# Nanobody variants against a cyanobacterial UDP-N-acetylglucosamine kinase

## The starting interface

The starting design is a 117-residue nanobody that sits against UDP-N-acetylglucosamine kinase from Cyanophyceae, mainly through its CDR2 region. None of the binders described here has been made or tested, and all structures and binding effects are computed. Residues are numbered sequentially along each chain, without an antibody numbering scheme.

Target sequence: MNDKADFAFKTTLAARNFARFIRECKNQDYIINLIYFWLESPELAITRVRRRVASGGHNIPEDIIRRRYERGRRNLTDLYLPLCNTWIVYNNSGDEPQLLAETGINQEVIIYEYRIWNQIRAR

Starting binder sequence: EVQLVESGGGLVQPGGSLTLSCAASGFVVGINNMAWYRQAPGKKRELVAYITAINILIYMKSVKGRFTISRDNAKNSVYLQMNSLRAEDTAVYYCAALELITGREYWGQGTLVTVSS

Predicted starting complex, target first:
């Protein structure tokens, strides 16, 4: 039990506080891994959510999906990749995930698809 | 109404494996934060594994490499794969959820895992 982890669980829904939660977990010796499934457009994200709704999932307003897509993309490279112990990023735009980049030995970045990876990092 | 229903607990020998499942209703797993907590008798509840809506995975150091949290958005479910179980893993395991939009938290009733000879 971690009173700080429980506190952060309750309060990390605000986007600005989530990095603080991750840092607190690292301070308590938790191991932080990120597996990110990148989509090439917010329109594809909307399509994926609508498919889930058709299968019995809850609907999510399109403006929320677009906002989360753009925030998630910017936060991935600026905030979360530096915070995590290990990470792996896939292009999930097609039928099968395509490996784009991951942490390697000694925390080096291994890039498998430079053109797509540069697109993800661009503003 | 939000419900989280855990299953998969039981008695297992040291070194064995179990898969815990948490089925959610009234709540969308894929866009919210989900966690597994555990509480052994006389101990404080502790975070075991945590999966965020953006797939940041957080593990206790003692379970890293043995336990894997995952989710299946089509089944609106979260799982904890527990391998190489040890006596110290004996506890009641709880599925927990934090709804990102509202900040509300939800808890299941728990499922008992006993690791014993």

CDR2 runs alongside a target strand, with binder N55, L57 and Y59 making backbone hydrogen bonds to target I35, N33 and I31, respectively. The intervening side chains face a largely hydrophobic surface: binder I56 rests on target I22 and Y80, and binder I58 lies among target F21, C25, Y30 and I32. Nearby, binder Y50 meets target F9 and F21, and binder T52 meets target F18.

Framework residues L47, M60, K61 and K64 cover target D29 to I31. From the other loops, binder V28 reaches target H58, while binder L98 and E105 lie against the target segment from F9 to L13. Each variant is compared with the baseline, the best design up to that point.

## The hydrophobic face around CDR2

For I54W, the prediction is that binding holds steady. Binder I54 rests against target Y80, whereas the tryptophan only grazes target F18 and I35. The larger ring finds no substantial packing, yet giving up the Y80 contact carries no evident cost, which suggests that this contact is not essential. The starting design remains the baseline.

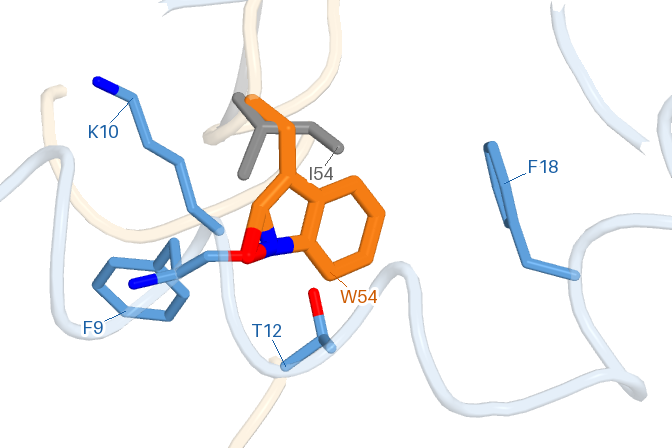
I54W near target F9, K10, T12 and F18, with the earlier binder overlaid on the new pose, the old side chain in gray, the new one in orange and target residues in blue. Dashes in these pictures mark polar contacts in a single prediction; a bond that most other predictions lack is treated as absent in the text.

The variant combining N33I and T52I gives a predicted loss of affinity. In the baseline, binder N33 lightly touches target T12 and F18, and binder T52 lies against the same F18 ring. The variant cannot be placed on the target with confidence. Crowding near F18 is a possible cause, but the effects of the two substitutions cannot be separated, and neither is kept.

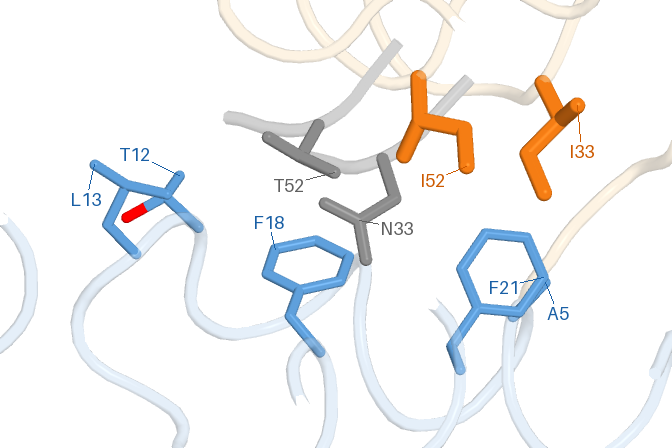
Binder substitutions T52I and N33I, shown with target A5, T12, L13, F18 and F21.

Incorporating I58W is expected to reduce affinity. Binder I58 fits among target F21, C25, Y30 and I32, where a helix meets the paired strand, and with tryptophan no reliable binding pose emerges. A recess that suits a branched aliphatic side chain probably has too little room for a rigid indole ring. Isoleucine stays.

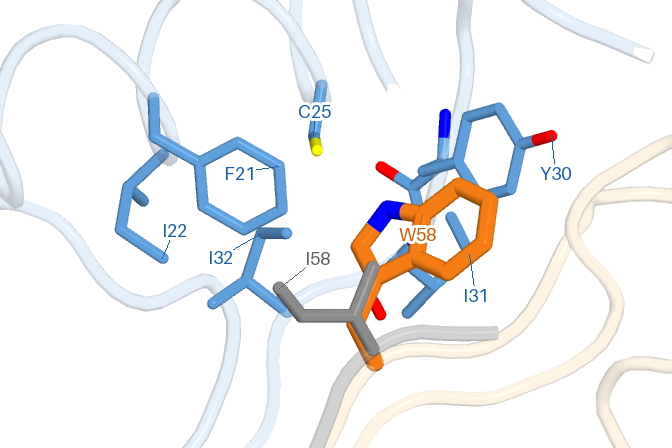
The I58W variant superimposed on the earlier pose, among target F21, I22, C25, Y30, I31 and I32.

## CDR2 between the target strand and helix

The next substitution, N55G, is predicted to help binding. Binder N55 pairs with target I35 through its backbone and also hydrogen-bonds to the I35 backbone through its side chain. Glycine keeps only the backbone pairing, so the contacts do not explain the gain. Its greater conformational freedom may ease the turn of the loop in this design. N55G enters the baseline.

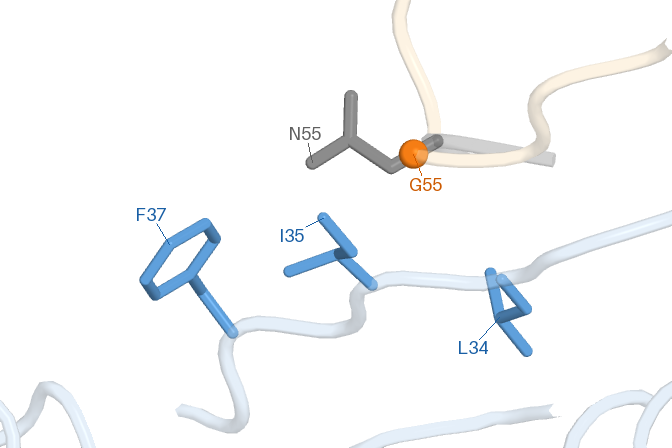
Binder substitution N55G beside target L34, I35 and F37.

With I56R, the binder is modelled as holding the target less firmly. In the current baseline, binder I56 sits against target F18, L34 and Y80. The arginine instead lies against target Y112, with the binder in a different pose. Burying a charge in the original hydrophobic site would be costly, which may account for the move. The substitution is dropped.

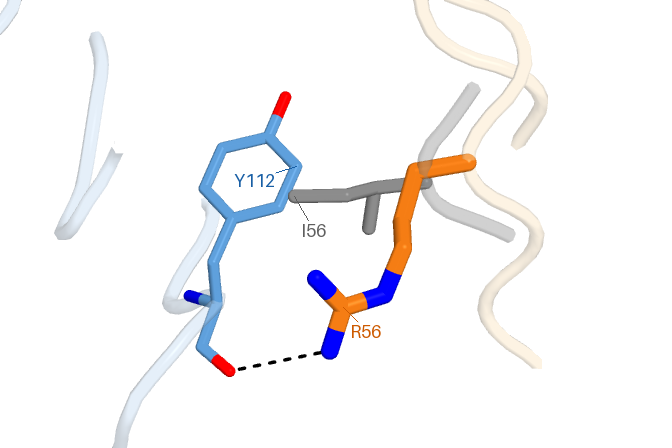
I56R and target Y112, with the earlier binder overlaid on the new pose.

For T52S, the computed result is improved binding. Serine preserves the contact with target F18 and keeps a hydroxyl while shedding threonine's methyl group. The pose shifts, and relative to the baseline, binder V28 gains packing against target H58 and binder G30 gains a backbone hydrogen bond to target R68. The smaller side chain may let the binder settle so that CDR1 reaches the target more easily. T52S is carried forward with N55G.

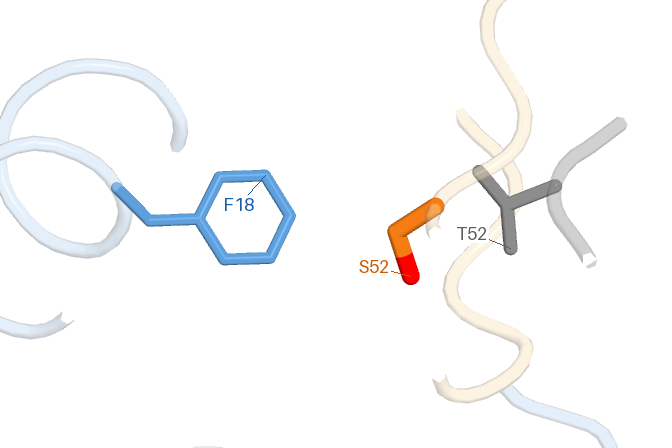
Binder substitution T52S next to target F18.

The reversion G55N gives predicted affinity on a par with the baseline. The backbone pairing with target I35 persists, and asparagine restores its additional hydrogen bond to that residue. Glycine's earlier advantage is thus not apparent once the binder carries S52, suggesting that the preference depends on the surrounding loop. The baseline keeps G55.

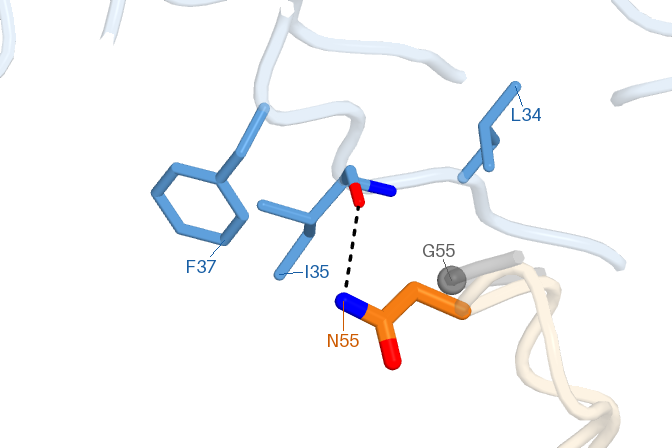
Binder substitution G55N alongside target L34, I35 and F37.

Introducing I56W is expected to lower affinity. Binder I56 contacts target F18, I22, L34 and Y80, and tryptophan reaches all of these as well as target I32 and C84. However, the pose shifts and CDR1 loses contacts: binder V28 with target H58, binder G30 with target R68, and binder I31 with target I60. The extra local packing appears to come at the expense of the wider fit. Together with I56R, this points to a site suited to a nonpolar side chain of moderate size, and I56 is retained.

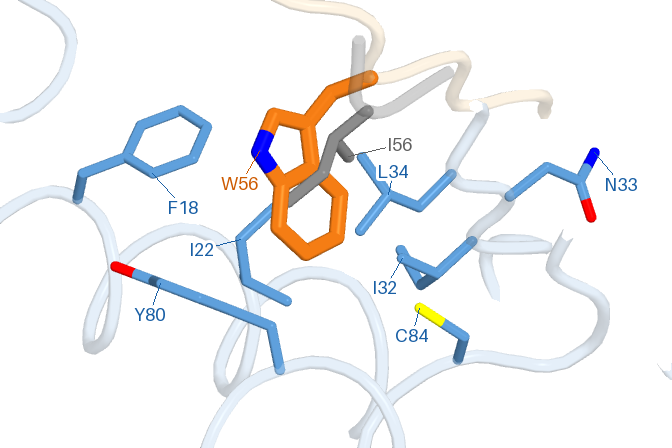
I56W among target F18, I22, I32, L34, Y80 and C84.

S52R, in turn, is predicted to hurt binding. Binder S52 lies against target F18, but the arginine variant adopts a different pose, in which R52 contacts target L99, forms a salt bridge with target E102 and hydrogen-bonds to target Y112. A long, charged side chain probably cannot be accommodated beside F18, and the new polar interactions do not seem to compensate for leaving that site. The baseline is unchanged.

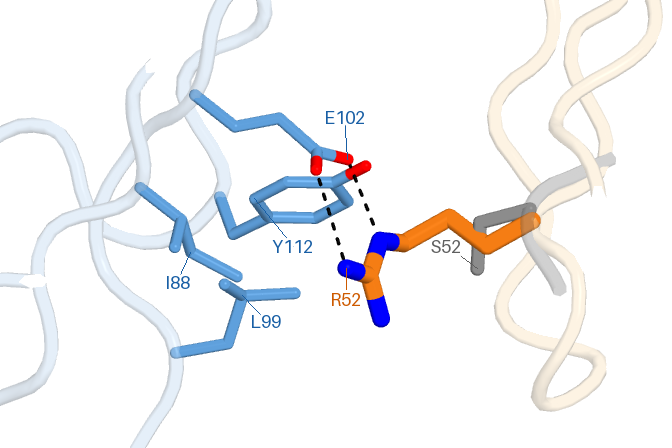
S52R with target I88, L99, E102 and Y112, the earlier binder being superimposed on the new pose.

## The CDR1 and CDR3 flanks

With N33P, the binder is predicted to hold the target far less firmly. Binder N33 makes only a glancing contact with target F18. In the variant the pose shifts, and the proline merely brushes target I105. So slight a contact does not explain so large a loss. Proline restricts the backbone and removes an amide hydrogen, so it may distort the end of CDR1. It is not kept.

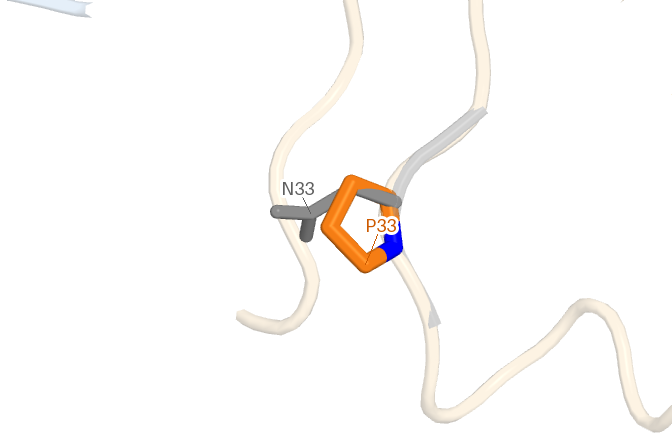
Binder substitution N33P, with the earlier binder overlaid on the new pose and no target residue near enough to be drawn.

For V28A together with I101S, predicted binding is essentially unchanged. Binder position 28 trades its packing against target H58 for a light touch on target I60, and binder position 101, which only skims target I64 as isoleucine, has no persistent contact as serine. Meanwhile, binder I54 gains packing against target F18. The lost contacts may be minor, or the changes may offset one another. Neither substitution is carried forward.

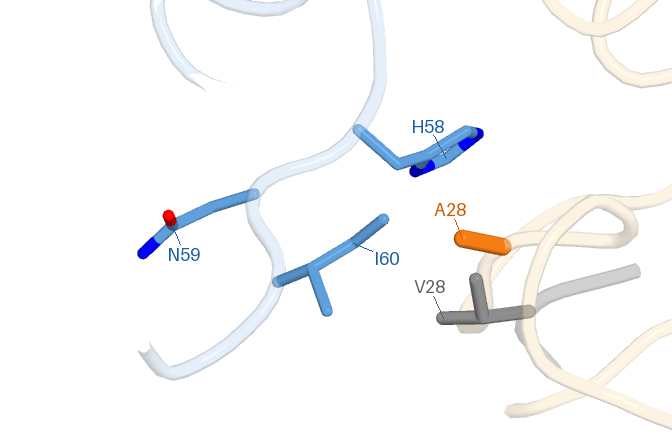
Binder substitution V28A near target H58, N59 and I60.

Variant N33R shows a large predicted loss of affinity. Where binder N33 lightly touches target F18, the arginine variant has no dependable pose from which to read contacts. Isoleucine (alongside T52I), proline and arginine all appear in poorer variants despite their different chemistry. A compact polar residue here may therefore support the shape of the loop or fit a confined space. The binder keeps N33.

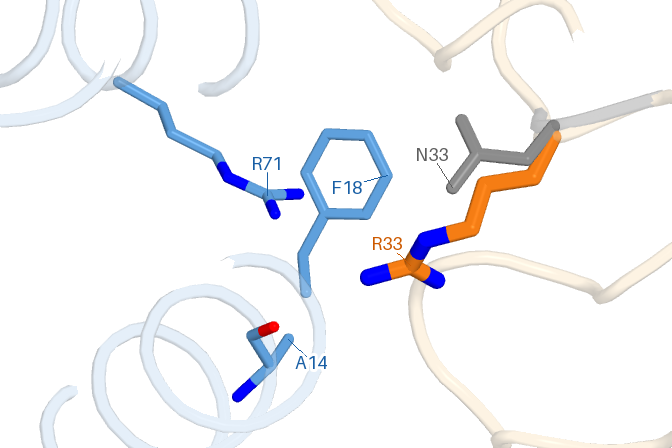
The N33R variant placed on the earlier pose, with target A14, F18 and R71.

## The borders of the hydrophobic face

Incorporating A53D and E105D is expected to boost affinity. Binder A53 scarcely reaches target R68, whereas D53 makes a backbone hydrogen bond to it and forms salt bridges with target R68 and R71. These arginines lie about one helical turn apart, presenting a positive patch that suits a carboxylate. Binder position 105 has no persistent target contact in either the baseline or the variant. The contacts point toward A53D, but no variant isolates it, and both substitutions join the baseline.

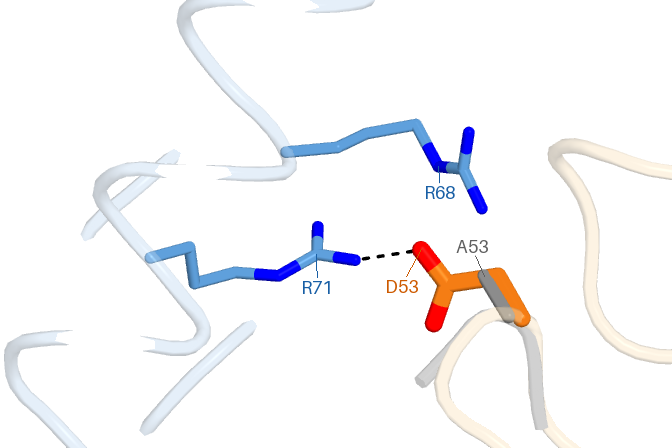
Binder substitution A53D with target R68 and R71.

Along the paired strand, L57Y is predicted to help binding. The backbone hydrogen bond with target N33 is preserved, and the tyrosine adds packing against target I35. The adjacent framework also engages further: binder K61 gains a backbone pairing with target D29 and packing against target I31, and binder K64 gains a hydrogen bond to target N33. The aromatic ring plausibly covers the strand surface better than leucine and steadies the whole segment. L57Y is carried forward.

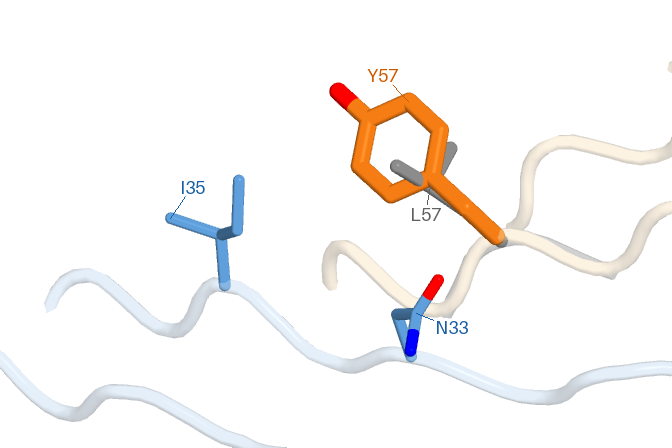
Binder substitution L57Y beside target N33 and I35.

With G30Q, the binder is modelled as holding the target about as firmly as before. Binder G30 is only marginally in contact with target R68 in this baseline, while glutamine makes a backbone hydrogen bond to it and rests against target I60. The added contacts bring no clear benefit, perhaps because ordering a flexible side chain offsets them. The baseline retains G30.

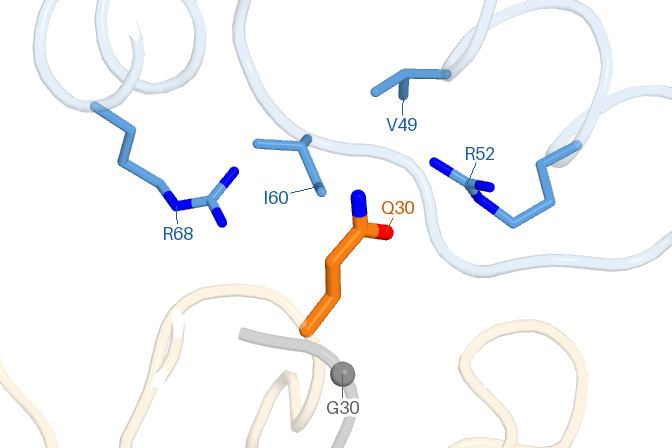
Binder substitution G30Q, shown with target V49, R52, I60 and R68.

For G55Y, the prediction is that binding deteriorates. The backbone pairing with target I35 survives, but the ring adds no packing. Elsewhere, binder I56 loses its contact with target C84, binder K61 its packing against target I31, and binder L100 its backbone hydrogen bond to target N17. Since glycine and asparagine are both accommodated, the bulk of tyrosine may be what unsettles the fit. G55 stays.

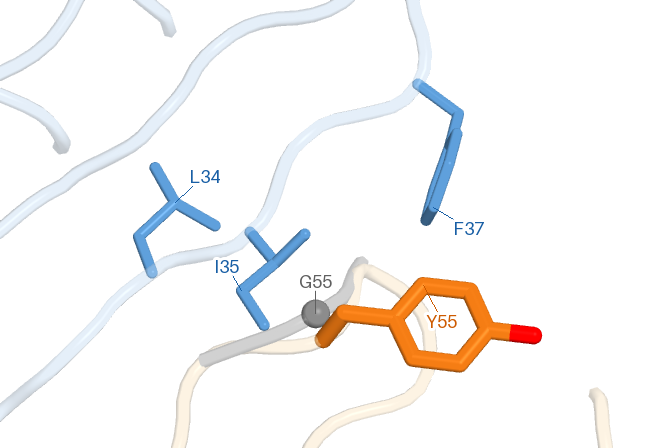
Binder substitution G55Y next to target L34, I35 and F37.

## The interface as a whole

The best design carries T52S, A53D, N55G, L57Y and E105D. Its predicted binding is far better than that of the starting design, and its interface is modelled with confidence.

Final binder sequence: EVQLVESGGGLVQPGGSLTLSCAASGFVVGINNMAWYRQAPGKKRELVAYISDIGIYIYMKSVKGRFTISRDNAKNSVYLQMNSLRAEDTAVYYCAALELITGRDYWGQGTLVTVSS

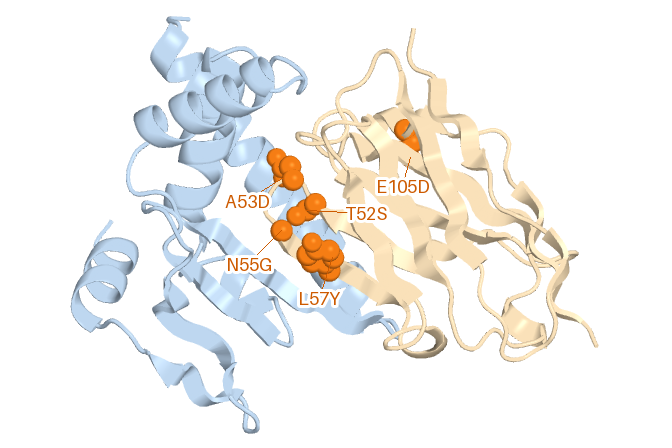
The whole final complex, with the target in pale blue, the binder in pale orange and the side chains that differ from the start as orange spheres.

The predictions favor a binder whose backbone pairs with the target's exposed strand and the loop leading into it, through binder positions 55, 57, 59 and 61 opposite target I35, N33, I31 and D29. Within that segment, they favor medium-sized aliphatic side chains at binder positions 56 and 58, where isoleucines fill the hydrophobic surface running from target F18 and L34 to F21, C25 and Y30. Tyrosine is preferred to leucine at binder position 57, over target I35, and glycine or asparagine suits position 55.

Around this core, the predictions favor a small residue such as serine at binder position 52, against target F18, and the original asparagine at binder position 33. They probably also favor an acidic residue at binder position 53, facing target R68 and R71. Binder positions 28, 30, 54 and 101 tolerate the substitutions tried. The changes to avoid in the binder are tryptophan at 56 or 58, tyrosine at 55, arginine at 33, 52 or 56, and proline at 33. Added contacts appear useful only when the backbone pairing and the surrounding fit are preserved.